Target, a polymerase nucleotidyl transferase domain-containing protein: MDEILLNTNKIVLGQVKSALEKTFKHEIKDVILFGSRAKGNANKYSDYDILLILNKDQYDWKYKHKIMGVIYDIELEKNVYIDIHILSEHELKNTLRGTQQIFTSAVKHGVYA

Starting design, an 80-residue minibinder: DDDDESREELIEIIEEDFGEIRRLLRRLGRRNPDLRRAILRIIVRLYRVIEEDPDMETLEEILDILEALQAILTAELKSQ

The predicted pose of the binder on its target:
């Protein structure tokens, strides 16, 4: 894996976590990079596949909307493509949505911010 | 009440349209980066307007803009 690309992945992942924590504080549990960039078969143009795990059990459209605003700001500023997936810890552990392979694989094998 | 339900229905449509625009932007990818950047600038501003809890007239204007953006993206993807 290209060390420059690996370092870039960590910088963007850290920026996402830092920006989210600035607004949402302790409600951000984990920010996990997965997909091609996490597996080492990406290039500089590959999307950032990111799983966001929240400490909140319930959240409405306004909360999700505010998260997406942060993501769009980063995409515009850094000229990157972020594929963000948002789950509460409750959804991950206790609902059918959390059993999807994309999420279980990200939790088990992803790169944590 | 009926006005609250109408507002919630409009917001649901708006959020669905944001989702569809995001899917179309992903399909566009790097094929037209200038268009992507232009649309992202508009999306960011619309997101900030919605955060301020705008009135129904403003929400309807936002929906019109989102539908225009979808049409632009759809036409661009069809031409490729």
């Amino acid at each position: 894996m290209d060390e420059i690309l690996l370092n870039t992945n960590k910088i963007v992942l850290g920026q996402v976590k830092s920006a989210l924590e600035k607004t949402f504080k302790h409600e951000i549990k984990d920010v996990i990079l997965f997909g091609s960039r996490a597996k080492g078969n990406a290039n500089k143009y590959s999307d950032y596949d990111i799983l966001l795990i929240l400490n909140k059990d319930q959240y409405d459209w306004k909360y999700k909307h505010k998260i997406m605003g942060v993501i769009y700001d980063i995409e515009l500023e850094k000229n990157v493509y972020i594929d963000i997936h948002i789950l509460s810890e409750h959804e991950l552990k206790n609902t059918l949505r959390g059993t999807q392979q994309i999420f279980t694989s990200a939790v088990k094998h992803g790169v944590y911010a | 009440d009926d006005d609250d339900e109408s507002r919630e229905e409009l917001i649901e449509i708006i959020e669905e349209d944001f989702g569809e625009i995001r899917r179309l932007l992903r399909r566009l990818g790097r094929r037209n980066p200038d268009l992507r950047r232009a649309i992202l600038r508009i999306i960011v501003r619309l997101y900030r307007v919605i955060e301020e809890d705008p009135d129904m007239e403003t929400l309807e204007e936002i929906l019109d803009i989102l539908e225009a953006l979808q049409a632009i993206l759809t036409a661009e993807l069809k031409s490729q």

The site centred on a target helix carrying W61, H65, M68, Y72 and L76 among charged residues, and extended to Y81 and the acidic D47 and D83. The binder engaged it mainly through helices 1 and 2. All structures and binding outcomes described here were computed, not measured.

## Candidate 1

G19D with E51Q gave a better predicted binder. In helix 1, G19 had made no stable contact, whereas D19 formed a salt bridge with target K64. In helix 2, E51 had only grazed target H65 and K66; Q51 lay against target K62 and K66 and hydrogen-bonded to the K62 backbone. Either gain may have outweighed the lost salt bridge between binder R22 and target E75. This candidate became the parent.

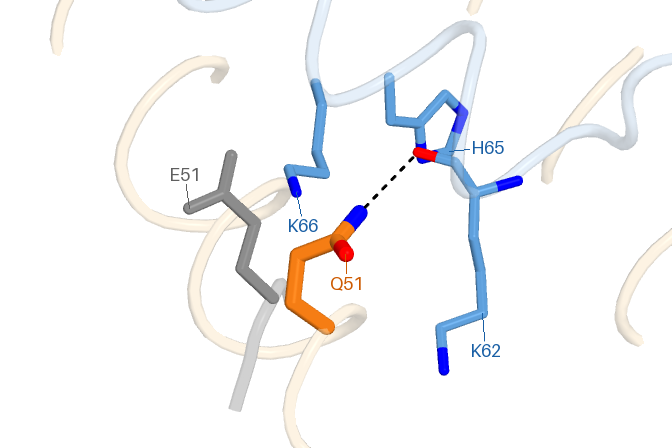
E51Q beside target K62, H65 and K66, with the old side chain gray, the new one orange and target residues blue. Throughout, dashed lines are the polar contacts of just the one model drawn; the text counts only contacts that most of the models share.

## Candidate 2

The parent was changed by F18H and Y47N, and enhanced binding was predicted. H18 kept the phenylalanine's contact with target H65, reached target M68 and hydrogen-bonded to target Y72. Binder Y47 had spread across target H65, M68, G69 and Y72; the smaller N47 focused on H65, hydrogen-bonding to both backbone and side chain. Well-placed polar groups may suit these polar target rings better than bulk does. Both mutations were carried forward.

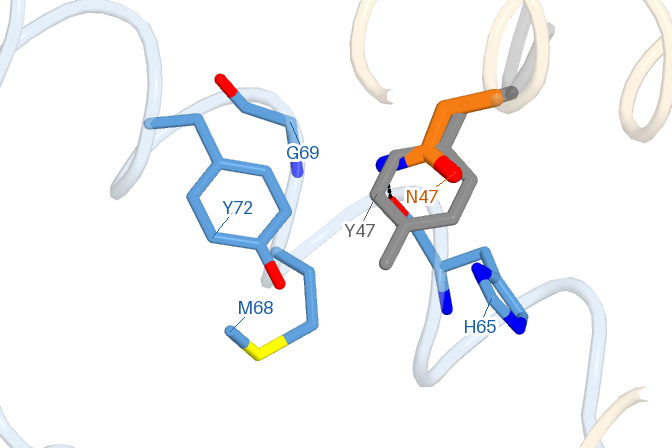
Y47N with target H65, M68, G69 and Y72.

## Candidate 3

Given G29S and I43V, predicted binding dropped. S29 lost the backbone hydrogen bond from the binder's loop to target Y81, perhaps because it needs glycine's flexibility. V43, like isoleucine, touched target Y72. Binder R26 also lost its salt bridges to target D49 and D83. The parent was kept.

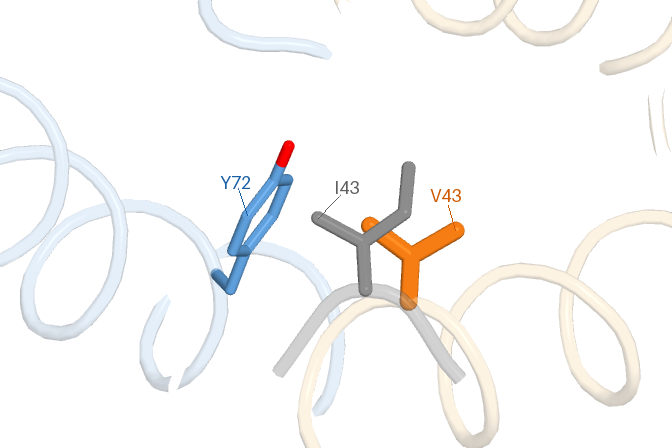
I43V with target Y72.

## Candidate 4

For R36F with I50F, the predicted direction of binding was downward. F36 stayed against target Y81 but could not replace arginine's salt bridge to target E75. Binder I50 had contacted target W61, K62 and H65, while F50 missed K62. Neither mutation was retained.

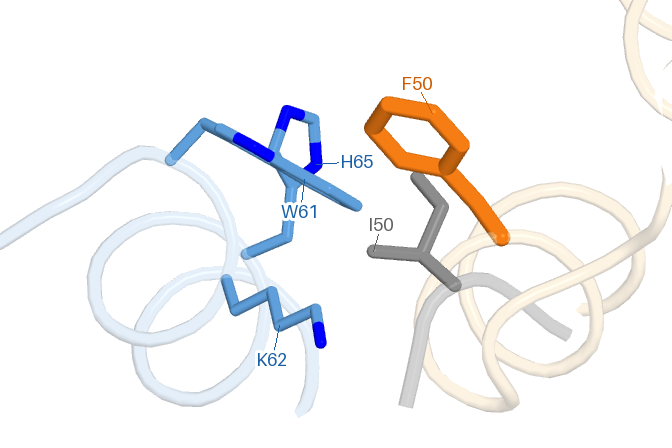
I50F with target W61, K62 and H65.

## Candidate 5

With R41Q and I50F, the binder was predicted to bind less tightly. Q41 preserved arginine's contact with target L76. F50 again lost target K62, and binder L59 left target W61, suggesting that the rigid ring fitted poorly. The parent stood.

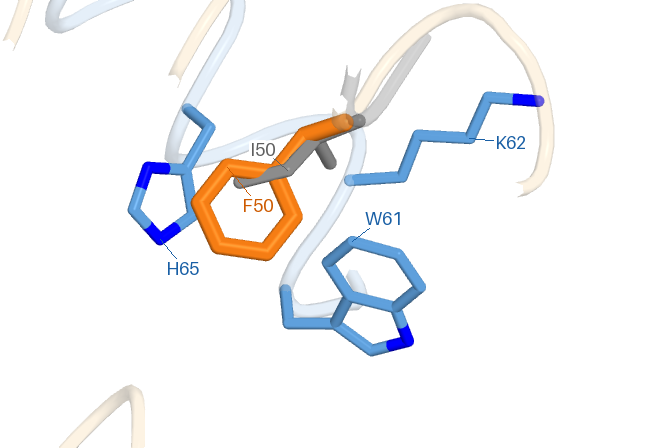
I50F beside target W61, K62 and H65.

## Candidate 6

H18F with I50V diminished predicted affinity. Restoring F18 removed the hydrogen bond to target Y72 and the contact with target M68. The shorter V50 held target W61 and H65 but no longer reached K62. Either loss could have mattered, and both mutations were dropped.

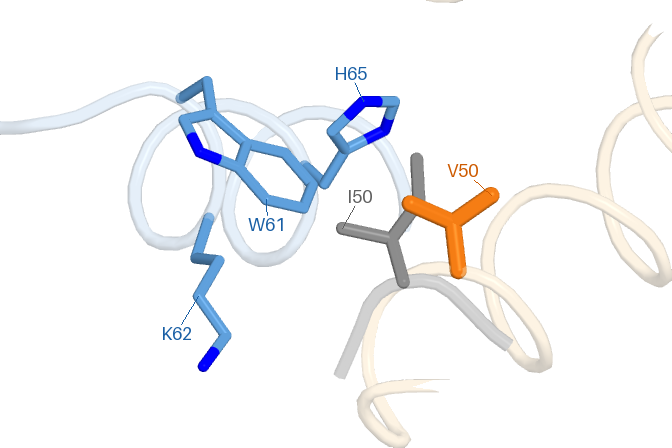
I50V with target W61, K62 and H65.

## Candidate 7

I43V with I50V gave a far worse predicted binder. V43 still met target Y72, while V50 lost target K62, and binder G29 and R30 lost contacts with target Y81. Trimming both isoleucines may have loosened the seating of helix 2, although the contacts did not explain so large a decline. The parent remained.

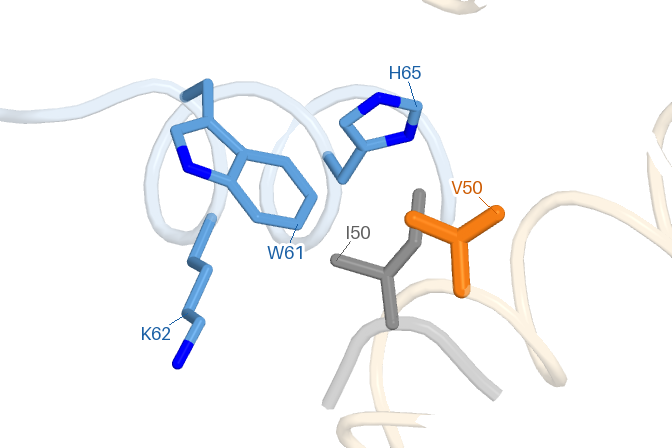
I50V beside target W61, K62 and H65.

## Candidate 8

The parent was changed by L40R and V44S, and severe impairment of binding was predicted. L40 had rested on target Y72, E75 and L76; R40 instead touched target Y81 and hydrogen-bonded to the target V80 backbone. S44 kept valine's contact with target Y72, but with a small polar side chain. The pair probably stripped hydrophobic cover from this patch and was discarded.

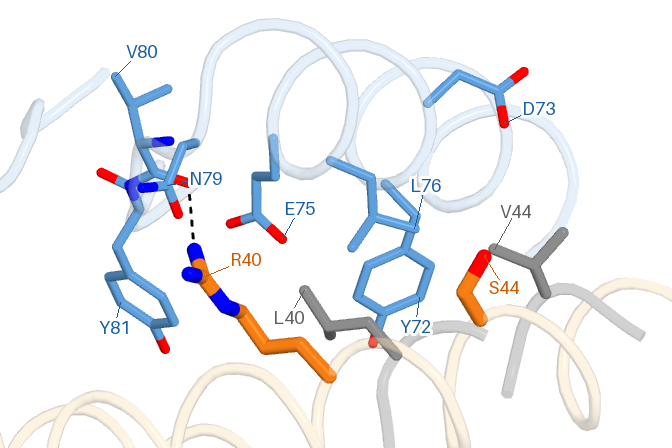
L40R and V44S with target Y72, D73, E75, L76, N79, V80 and Y81.

## Candidate 9

Given R36Y and N47D, predicted binding stayed about level. Y36 replaced the salt bridge to target E75 with a hydrogen bond and still touched target Y81. D47 kept a hydrogen bond to target H65, while its backbone partner shifted from H65 to target G69. These similar interactions may have substituted for the originals. The parent was kept.

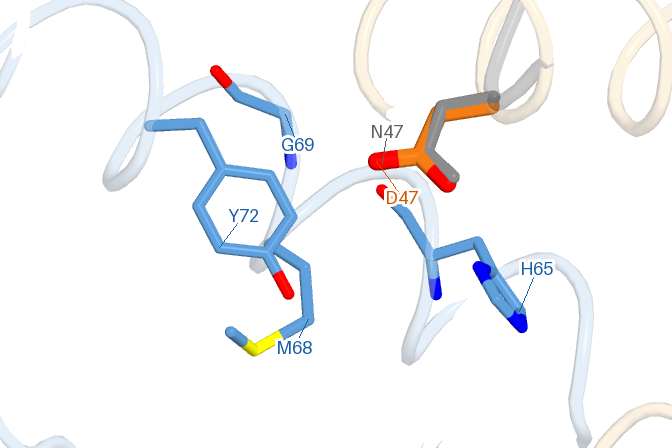
N47D with target H65, M68, G69 and Y72.

## Candidate 10

For D3V with H18F, predicted binding moved downward. Binder position 3 had no lasting target contact in either form. F18 again gave up target M68 and the hydrogen bond to target Y72, making it the likelier cause, though an indirect effect of V3 was not excluded. Neither mutation advanced.

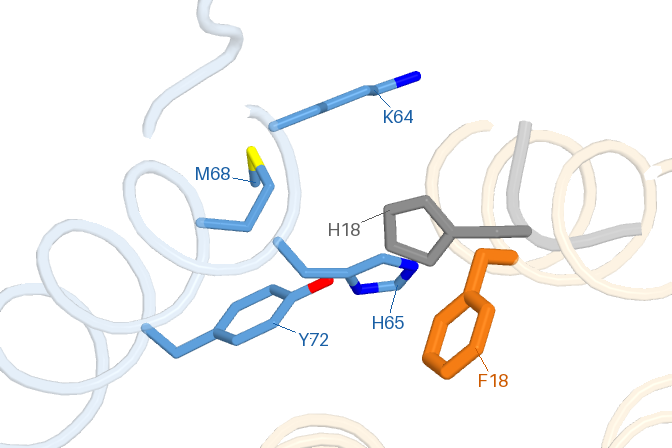
H18F with target K64, H65, M68 and Y72.

## Candidate 11

With H18T and R22V, the binder was expected to hold the target less tightly. T18 retained contact with target H65 and M68 but lacked histidine's hydrogen bond to target Y72. R22 had lain against target M68, which V22 only brushed. Binder R26 also lost its salt bridges to target D47 and D49. The parent stood.

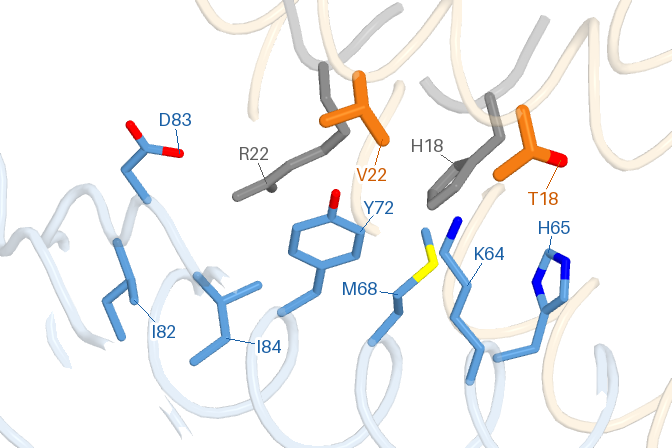
H18T and R22V with target K64, H65, M68, Y72, I82, D83 and I84.

## Candidate 12

R36F with V44A left predicted affinity essentially intact. F36 kept target Y81 while losing the salt bridge to target E75, and A44 touched target Y72 as valine had. That salt bridge therefore seemed dispensable here, pointing to I50F as the likelier liability in candidate 4. The parent was not replaced.

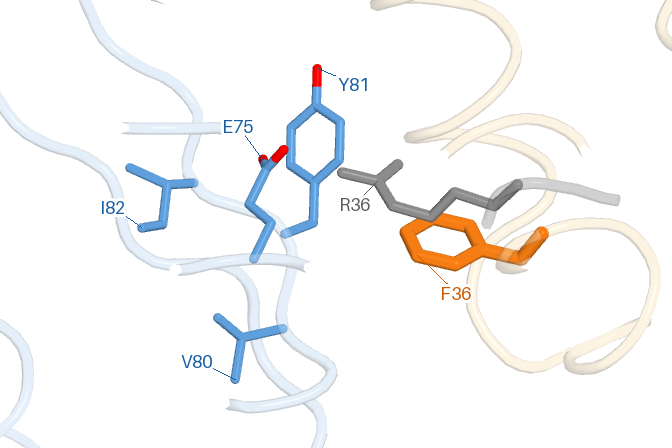
R36F with target E75, V80, Y81 and I82.

## Candidate 13

R37W with D53W gave a much worse predicted binder. W37 kept arginine's contact with target L76 and added target N79. W53 leaned on target W61 and K62 but forfeited aspartate's salt bridge to K62, and binder R26 lost its pairing with target D47. The added aromatic surface apparently did not compensate for the lost charge pairs. Both mutations were discarded.

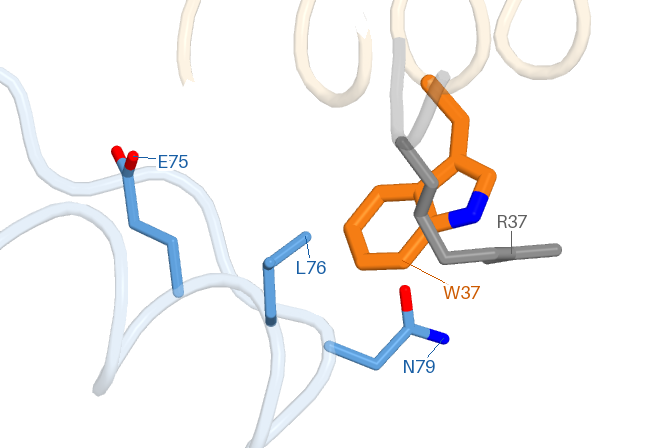
R37W with target E75, L76 and N79.

## Candidate 14

The parent was changed by E15W and N47H, and a large predicted loss of binding followed. E15 had formed a salt bridge with target K64 and a hydrogen bond with target H65; W15 covered target W61, K64, H65 and M68 but made neither bond. H47 preserved asparagine's hydrogen bonds to target H65 and reached target Y72, so position 15 seemed the likelier cause. The parent remained.

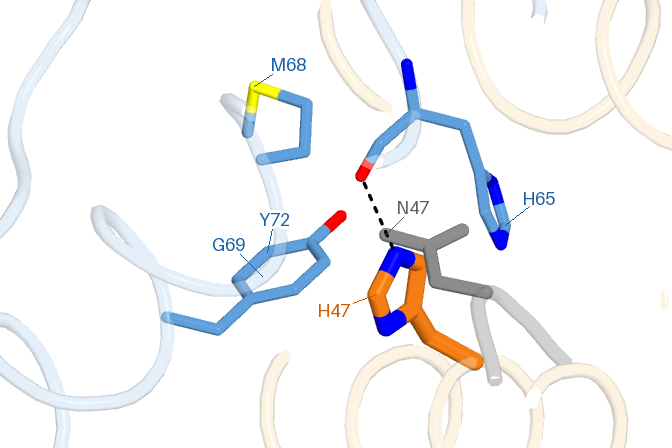
N47H with target H65, M68, G69 and Y72.

## Candidate 15

Given E15T and D53E, predicted binding fell sharply. T15 still hydrogen-bonded to target H65 but lost the salt bridge to target K64 and the packing against target W61 and H65. E53 maintained aspartate's salt bridge to target K62. This suggested that position 15 needed glutamate's length and charge, although neither mutation was tested alone. Neither was kept.

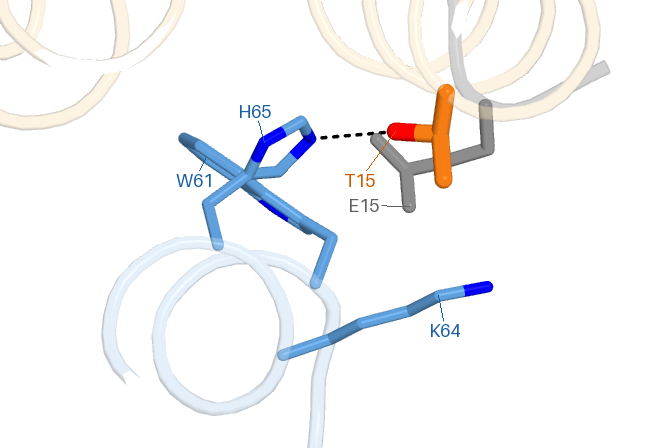
E15T with target W61, K64 and H65.

## Candidate 16

For R36E with I50V, the predicted direction of binding was steeply downward. E36 hydrogen-bonded to target Y81 but lost the salt bridge to target E75, which may have repelled the reversed charge. V50 again fell short of target K62, and binder H18 lost its hydrogen bond to target Y72. The parent was retained.

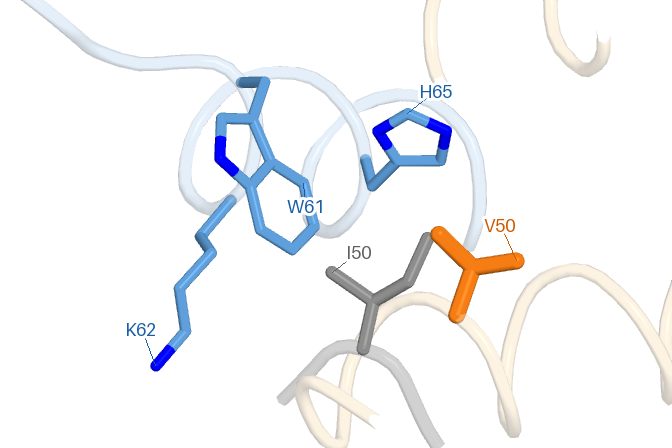
I50V near target W61, K62 and H65.

## Best design and target preferences

Candidate 2, carrying F18H, G19D, Y47N and E51Q, was the best overall and was predicted to bind far better than the starting design.

Final sequence: DDDDESREELIEIIEEDHDEIRRLLRRLGRRNPDLRRAILRIIVRLNRVIQEDPDMETLEEILDILEALQAILTAELKSQ

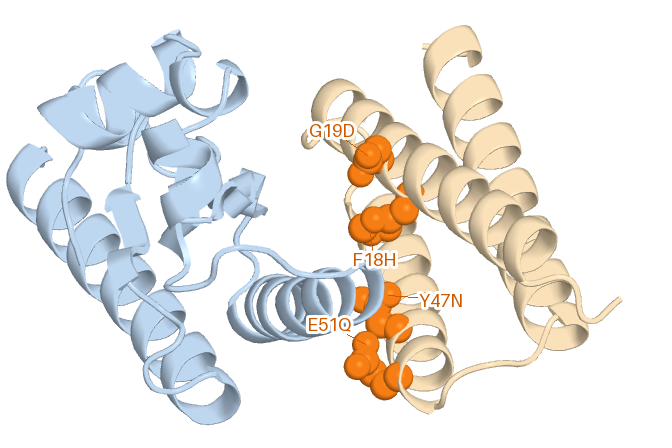
The final complex, with the target pale blue, the binder pale orange and side chains that differ from the start as orange spheres.

Because mutations came in pairs, preferences at single positions remained inferences. Around target K62, K64 and H65, the predictions favored acidic binder residues E15, D19 and D53, together with the hydrogen-bonding amides N47 and Q51. They also favored histidine at binder position 18, which linked target H65, M68 and Y72, and isoleucine at position 50, which reached target K62 where valine and phenylalanine did not.

Over target Y72, the predictions favored the nonpolar binder residues L40, I43 and V44, with alanine tolerated at 44 in one pairing. Binder R26 supplied a positive charge for target D47, D49 and D83, while binder position 36 accommodated arginine or an aromatic ring against target Y81.

The predictions favored avoiding pairs that traded the binder's E15 or D53 for tryptophan, shortened E15, replaced H18 or I50, made positions 40 and 44 polar, or placed an acid at position 36 near target E75.